# Reading a helix against a DUF1844 protein, one mutation at a time

The target is a DUF1844 domain-containing protein from Actinomycetota, and its family name marks it as a domain of unknown function. The binder is a 64-residue minibinder. Both structures and outcomes here are computed by a prediction model, and no experiment has checked them.

Target sequence: MSSFWTPSGEHEISRDSGDAPPPNPVPDFNGETDVDPETSAAMEQQLREAQDQLLSVPAGQIVANHVIGLFELAALHLRVDPPNLDEARLPIDAMGVLVEQLGDQLSEHQTLAAALQQIRLAYVEVQNEVLGDSDEEISD

Starting design: RRSRREEPLDAVDAFLEMLRIIRLRRQGDPDAREIAEELIRSWRRSGSRELAHPASLLRDPLRQ

The two are predicted to dock like this:
Amino acid sequence: MSSFWTPSGEHEISRDSGDAPPPNPVPDFNGETDVDPETSAAMEQQLREAQDQLLSVPAGQIVANHVIGLFELAALHLRVDPPNLDEARLPIDAMGVLVEQLGDQLSEHQTLAAALQQIRLAYVEVQNEVLGDSDEEISD
Amino acid sequence: RRSRREEPLDAVDAFLEMLRIIRLRRQGDPDAREIAEELIRSWRRSGSRELAHPASLLRDPLRQ
């Protein structure tokens, strides 16, 4: 295997030029030309890290994050003035279905169940004020 | 802004913040502990009994 078939050659090598750079056989200007390998390595590493991060998250956590989003939406609608009971009801009902049907499959199920109980209570109290004319507040 | 139904909605907001902090802790966010402590301190200063349950859940680091 005469890798030199490179006499040269061409490539190469050369001292023909006294101080000139070597000719071009080749392959690898490793010592002189800066190729930017970091760009390729950085992209590959970033992709790998993103994939590992997604794969490392249990589905029960992802679904629980969506349940938290439903809770946030409902709370926002109950908080506005005047409250938007119709738009709060759907996310509360959806949260209830997910919490009650999925149970311990949801990360933080106990906390989500407590939150559901609280926002259902808040919904009823907001509803009572809107429909019952809280200006006639009856302090029982 | 204060409203006549402030107490139930304050509890809902406390649960909302607790759930956000739990997610941040699970992600390893270093700010989550400081945020949680600030919220617990604020809830204690308010004196609201409806915030006691969320504060108890936020102090439980073994939830997994």

The starting design meets the target almost entirely through its first helix. The middle of that helix is greasy: binder residues V12, F15, L16 and L19 lie against target residues such as F71, A75, L112, A115 and I119. Charged pairs surround this core. Binder D10 and D13 face target R79, binder R5 pairs with target E129, binder R20 with target E72, and binder R26 with target E108. The backbone of binder P8 also hydrogen-bonds to target Q118.

Each candidate below changes one or two binder residues in the working design, which is the best version so far. A mutation is carried forward only if its candidate is predicted to beat the working design.

1. The first candidate carries L19F, and the predicted verdict is stabilizing for binding. L19 sits in the greasy middle of helix 1, against target I68, F71, T111 and L112. F19 keeps all four neighbors and adds A115, while nearby F15 picks up T111. There are costs: V12 loses its contact with Q118, and R20 loses its salt bridge with E72. A likely reason for the net gain is that the larger aromatic ring covers more of a greasy surface. F19 joins the working design.

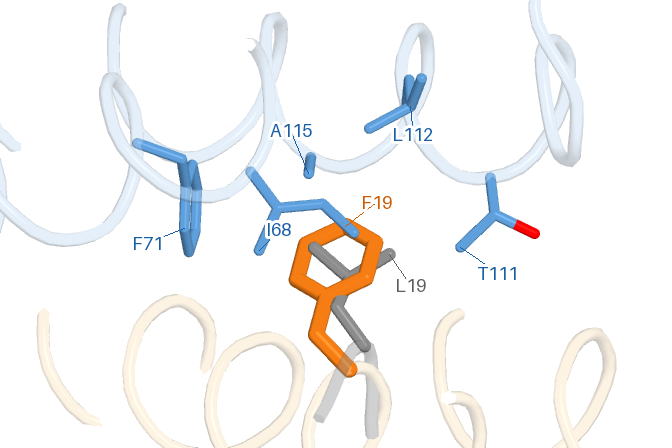
Close-up of L19F, with the old side chain in gray, the new one in orange and target residues I68, F71, T111, L112 and A115 in blue. Throughout, dashed lines are the polar contacts of just the one model drawn; some don't hold up in repeat predictions, and the text doesn't count them.

2. Next comes P8S, with target binding predicted to be enhanced. Position 8 lies near the start of helix 1, where the proline rests against target A122 and E125. The serine still meets A122 but gives up E125, and V12 regains its contact with Q118. Serine is smaller and more polar than proline, which may suit this mixed edge of the site, though the contacts alone do not settle the matter. S8 is carried forward.

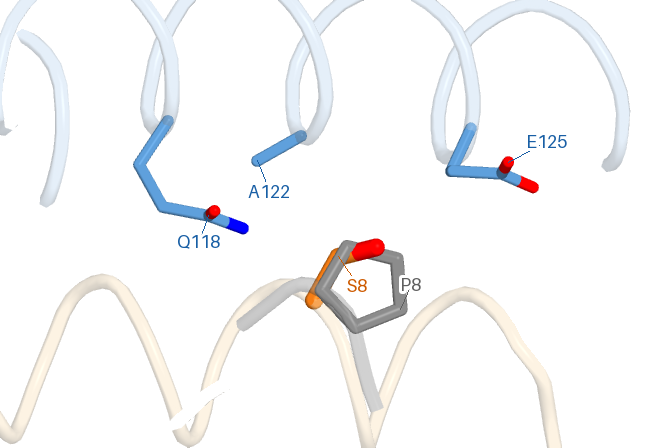
Close-up of P8S, with target residues Q118, A122 and E125.

3. This candidate pairs V12W with R26T, and it should bind the target far less tightly than the working design, according to the prediction. In the working design, V12 sits in the core against target F71, Q118 and I119, while R26, further along the same helix, touches Q61 and forms a salt bridge with E108. With both mutations in place, the model no longer settles on a reliable arrangement, so there are no new contacts to read. The pair swaps a small greasy residue for a very large one and removes a positive charge facing a negative one. Either could plausibly hurt, and this candidate cannot separate them. The working design stays as it was.

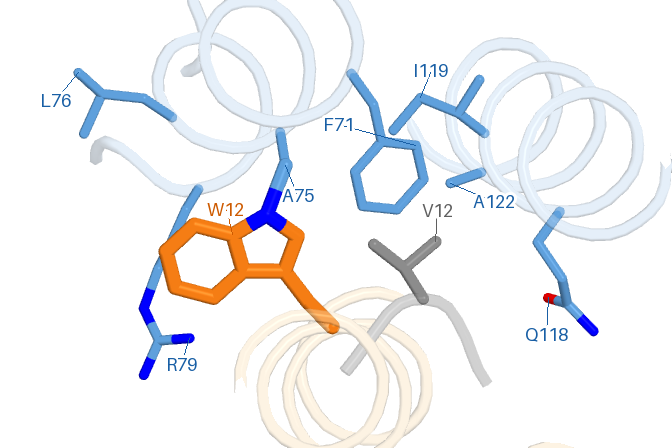
Close-up of V12W, with target residues F71, A75, L76, R79, Q118, I119 and A122.

4. Here the mutation is E7R, and the predicted verdict is stabilizing for binding. Residue 7 is on helix 1 but has no lasting contact with the target, either as glutamate or as arginine. What changes is next door, where binder R4 gains a salt bridge with target E137. Since this end of the helix lies near the acidic target residues E125, E129 and E137, trading a negative charge for a positive one probably makes the surroundings more favorable. R7 is kept.

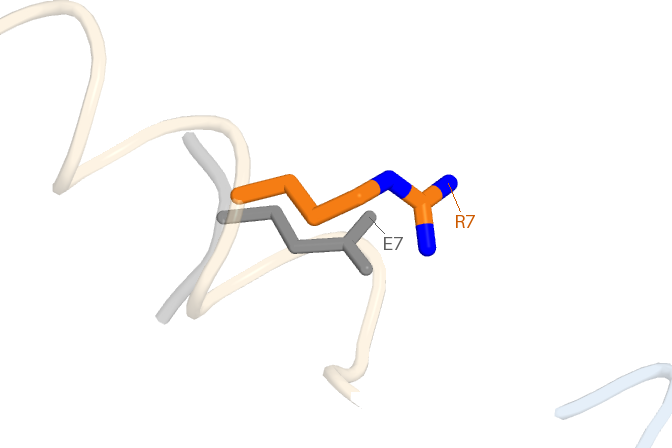
Close-up of E7R, where no target residue is close enough to be drawn.

5. M18L follows, with target binding predicted to be preserved. M18 touches the target only at T111, and L18 does the same. Elsewhere, D10 gains a salt bridge with R79 while R4 loses the one with E137. Methionine and leucine are both greasy and similar in size, which probably explains why so little changes. With no predicted gain, M18 stays.

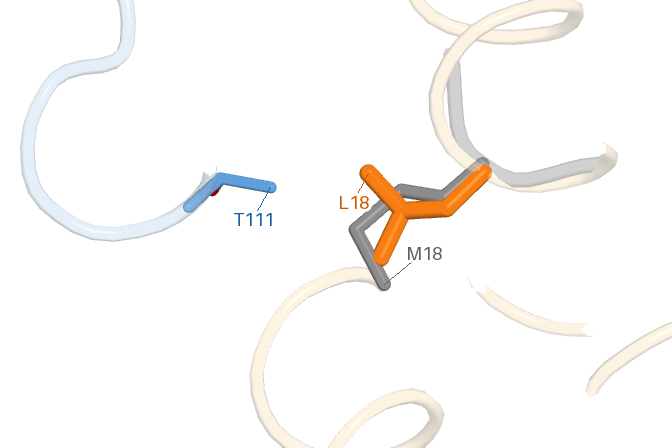
Close-up of M18L, with target residue T111.

6. The R23P variant should bind the target far less tightly than the working design, by the model's estimate. R23 lies toward the far end of helix 1's contact stretch, where it forms a salt bridge with target E72. With proline there, the model finds no arrangement it trusts. Proline cannot supply the backbone hydrogen bond that a helix normally uses, and it carries no charge to offer E72, so it probably disturbs the very helix that holds the interface. R23 remains.

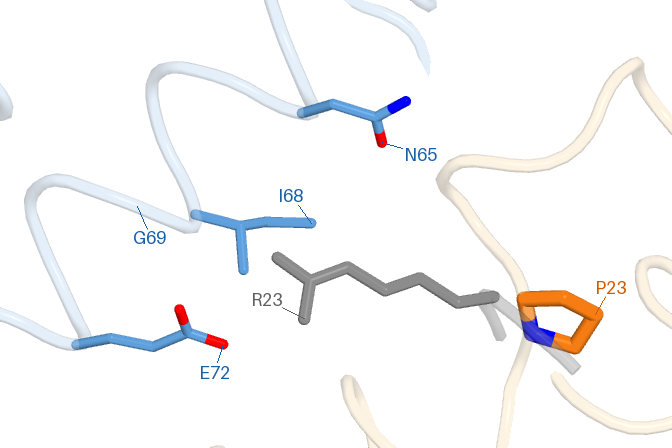
Close-up of R23P, with target residues N65, I68, G69 and E72.

7. Two mutations arrive together, A11N and R26S, and the predicted verdict is destabilizing for binding. A11 lies against target Q118, and N11 keeps that contact and adds a hydrogen bond to the same residue. S26 still touches Q61 but loses the salt bridge with E108. R23 gains a contact with I68 and a hydrogen bond to the backbone of N65, while R4 loses its link to E137 and the backbone of S8 loses its bond to Q118. The missing charge opposite E108 is a plausible cause, but the two mutations are not tested apart. Neither is kept.

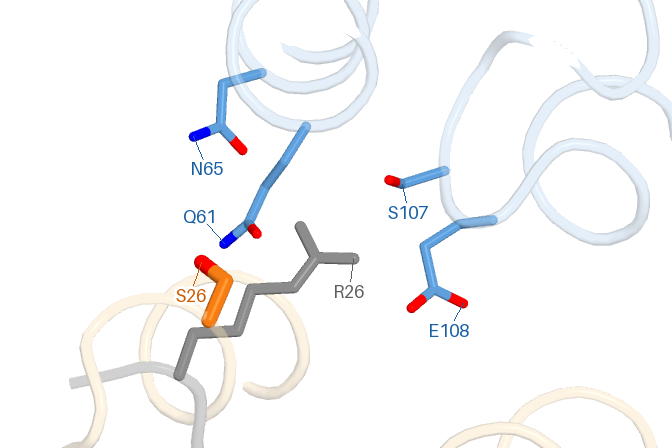
Close-up of R26S, with target residues Q61, N65, S107 and E108.

8. V12W now appears on its own, and target binding is predicted to be greatly diminished. The starting point is the same: V12 nestles against target F71, Q118 and I119. Again the model gives no dependable arrangement for the tryptophan. So this mutation alone is enough for a large predicted loss, whatever R26T added in the earlier pairing. Tryptophan is far bulkier than valine, and there is probably no room for it between the helix and this part of the target. V12 stays.

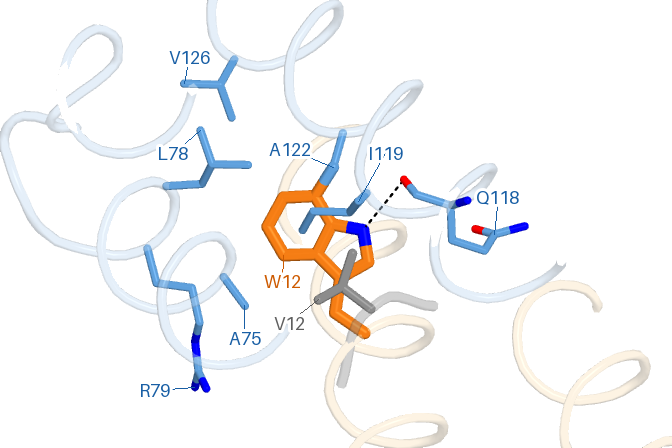
Close-up of V12W on its own, with target residues A75, L78, R79, Q118, I119, A122 and V126.

9. The R1L variant should bind the target about as well as the working design, the model predicts. R1 is in the loose stretch before helix 1 and makes only a glancing contact with target D140. L1 makes no lasting contact, and the salt bridge between R4 and E137 disappears as well. A residue with so little hold on the target probably has little to lose. R1 is retained.

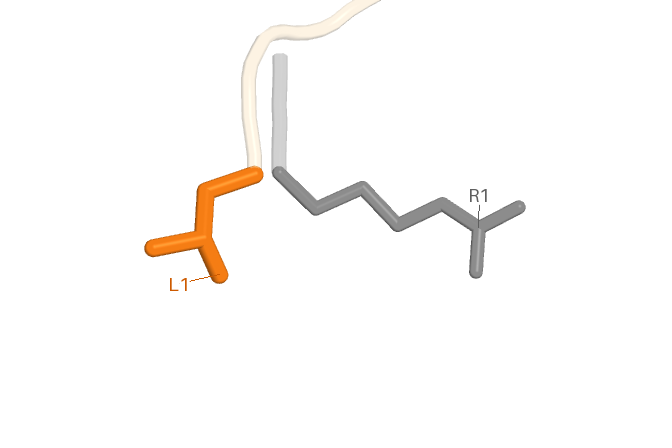
Close-up of R1L, with the old binder laid onto the new pose and no target residue close enough to be drawn.

10. This candidate combines R5A and H53E, and its predicted verdict is stabilizing for binding. R5, early in helix 1, touches target V126 and E129 and forms a salt bridge with E129. A5 gives up that bridge but lies against E125, V126 and E129. Around it, S3 gains a hydrogen bond to E129, S8 regains E125 and L9 reaches L78, while R4 loses E137. In helix 3, residue 53 only grazes target A114 before and after. Perhaps the small alanine lets the helix end sit closer, but the two mutations cannot be given separate credit. Both are carried forward.

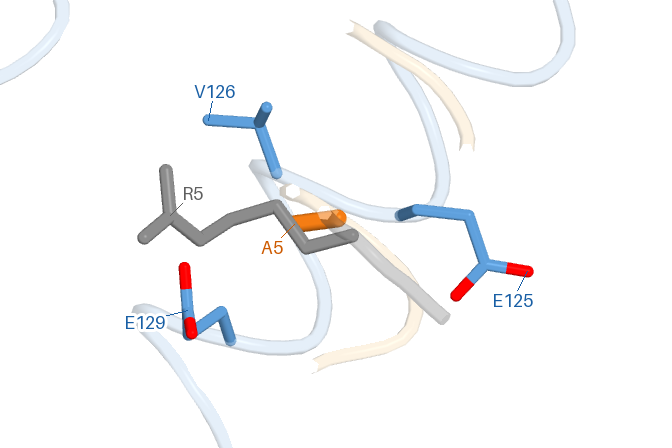
Close-up of R5A, with target residues E125, V126 and E129.

11. E53I revisits helix 3, and target binding is predicted to be diminished. E53 has only its light contact with A114, and I53 loses even that. The backbone of L9 gains a hydrogen bond to target R79, which evidently does not make up the difference. With so little contact at stake, the interface does not really explain the result; a greasy side chain may simply be a poor choice for a spot with so little to cover it. E53 stays.

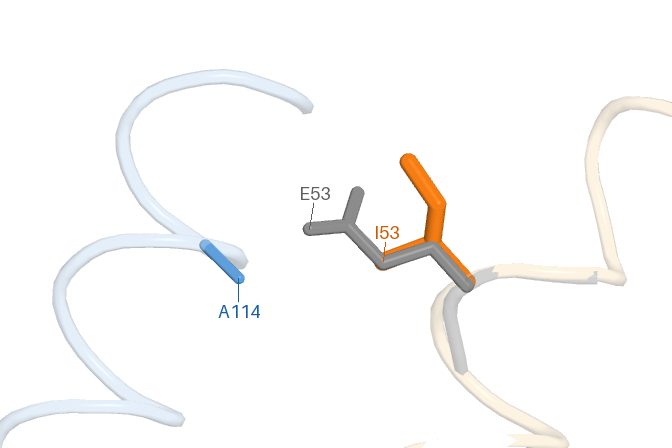
Close-up of E53I, with target residue A114.

12. The variant with S56R and L58T should bind the target less tightly than the working design, again as a prediction. Both residues are in helix 3, and neither has a lasting contact with the target beforehand. R56 reaches target Q110 only lightly, and T58 touches nothing. The contacts offer no explanation, and the pair leaves open which mutation is responsible. Both are dropped.

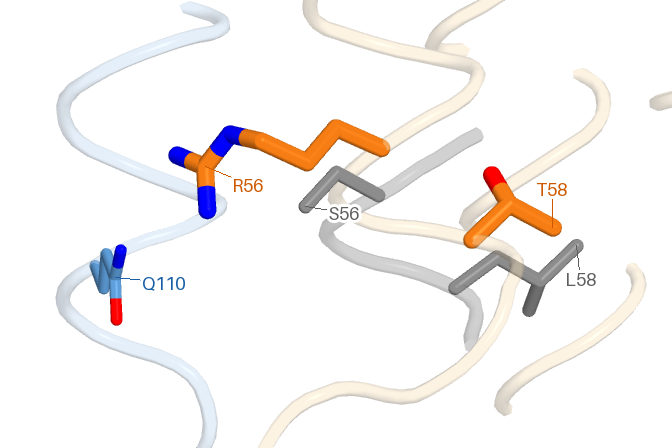
Close-up of S56R and L58T, with target residue Q110.

13. A5V returns to the start of helix 1, and the predicted verdict is neutral for binding. A5 lies against target E125, V126 and E129; V5 keeps the two glutamates but loses V126. The backbone of L9 gains a bond to R79, while S3 loses its bond to E129 and L9 loses L78. Valine is still small and greasy, so a similar result is reasonable. A5 is kept.

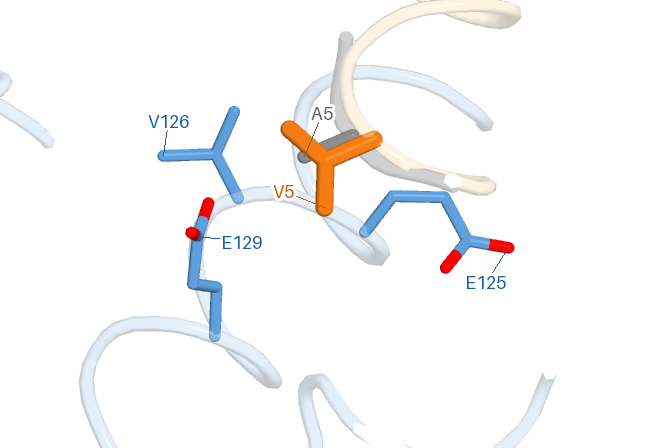
Close-up of A5V, with target residues E125, V126 and E129.

14. With R4H, target binding is predicted to be preserved. R4 rests against target E125, and H4 makes only a fainter contact there. Histidine is smaller and usually carries less positive charge, yet the prediction hardly moves, so this contact probably contributes little. R4 remains.

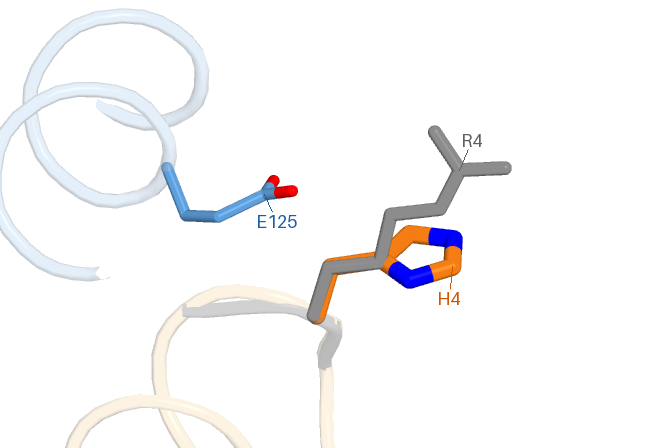
Close-up of R4H, with target residue E125.

15. The R26L variant should bind the target far less tightly than the working design, in the model's view. R26 touches target Q61 and E108 and forms a salt bridge with E108. L26 keeps only Q61. Other residues gain contacts: L16 meets A75, and R23 reaches I68 and hydrogen-bonds to the backbone of N65. These do not rescue the prediction. Leucine has no charge to offer E108, which is the likeliest reason for the loss. R26 stays.

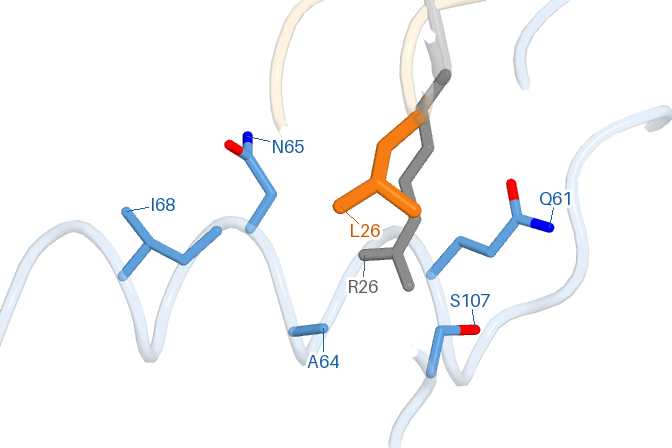
Close-up of R26L, with the old binder laid onto the new pose and target residues Q61, A64, N65, I68 and S107.

16. F15Y comes together with S56R, and the predicted verdict is stabilizing for binding. F15 is in the core, against target F71, T111, A114, A115 and Q118, and Y15 keeps all five. R56 brushes Q110, and the backbone of L9 gains a hydrogen bond to R79. Tyrosine keeps the aromatic ring and adds a polar group, which may suit a site that mixes greasy residues with Q118 and T111. The gain still belongs to the pair, not to either mutation alone. Both join the working design.

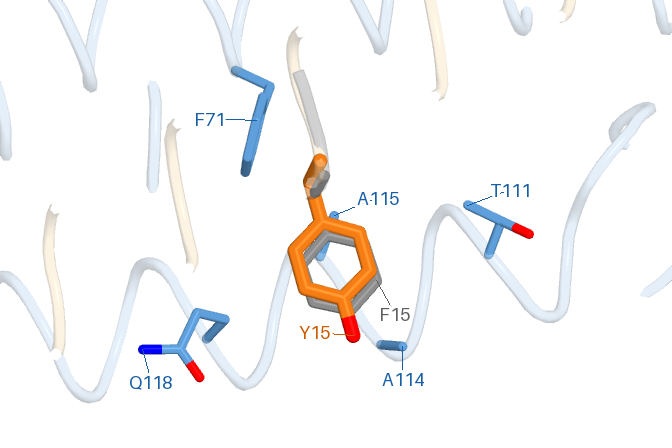
Close-up of F15Y, with target residues F71, T111, A114, A115 and Q118.

That last candidate is the overall best, and it is predicted to be far better than the starting design. It carries L19F, P8S, E7R, R5A, H53E, F15Y and S56R.

Final design: RRSRAERSLDAVDAYLEMFRIIRLRRQGDPDAREIAEELIRSWRRSGSRELAEPARLLRDPLRQ

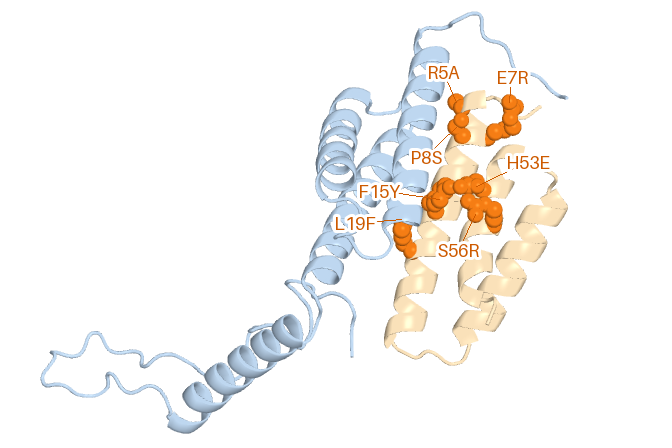
The whole final complex, with the target in pale blue, the binder in pale orange and the side chains that differ from the start shown as orange spheres.

What does this target want from a binder? The predictions favor an unbroken helix with a greasy, well-fitted center. Position 19 favors phenylalanine over leucine, against I68, F71, T111, L112 and A115. Position 15 suits an aromatic residue, and tyrosine does well there, though it was tried only alongside S56R. Position 12 needs something small like valine; tryptophan is predicted to be badly disruptive.

At the far end of the helix, position 26 calls for a positive charge facing E108. Leucine alone is predicted to cost a great deal, and serine and threonine both appear in weaker candidates, though each had a partner mutation. Position 23 should not be proline.

Near the start of the helix, small residues are favored: serine over proline at position 8, and alanine or valine at position 5, where the original arginine's salt bridge proves dispensable in a candidate that also changed residue 53. Arginine is preferred to glutamate at position 7, in keeping with the acidic target surface nearby. D10 and D13 face R79 throughout and look worth keeping, but no candidate tests them.

Positions 1, 4 and 18 tolerate the changes tried, so they are poor places to look for large gains. In helix 3, isoleucine at position 53 is best avoided, and L58 is safer left alone, since S56R is found in a weaker candidate with L58T and in a stronger one without it.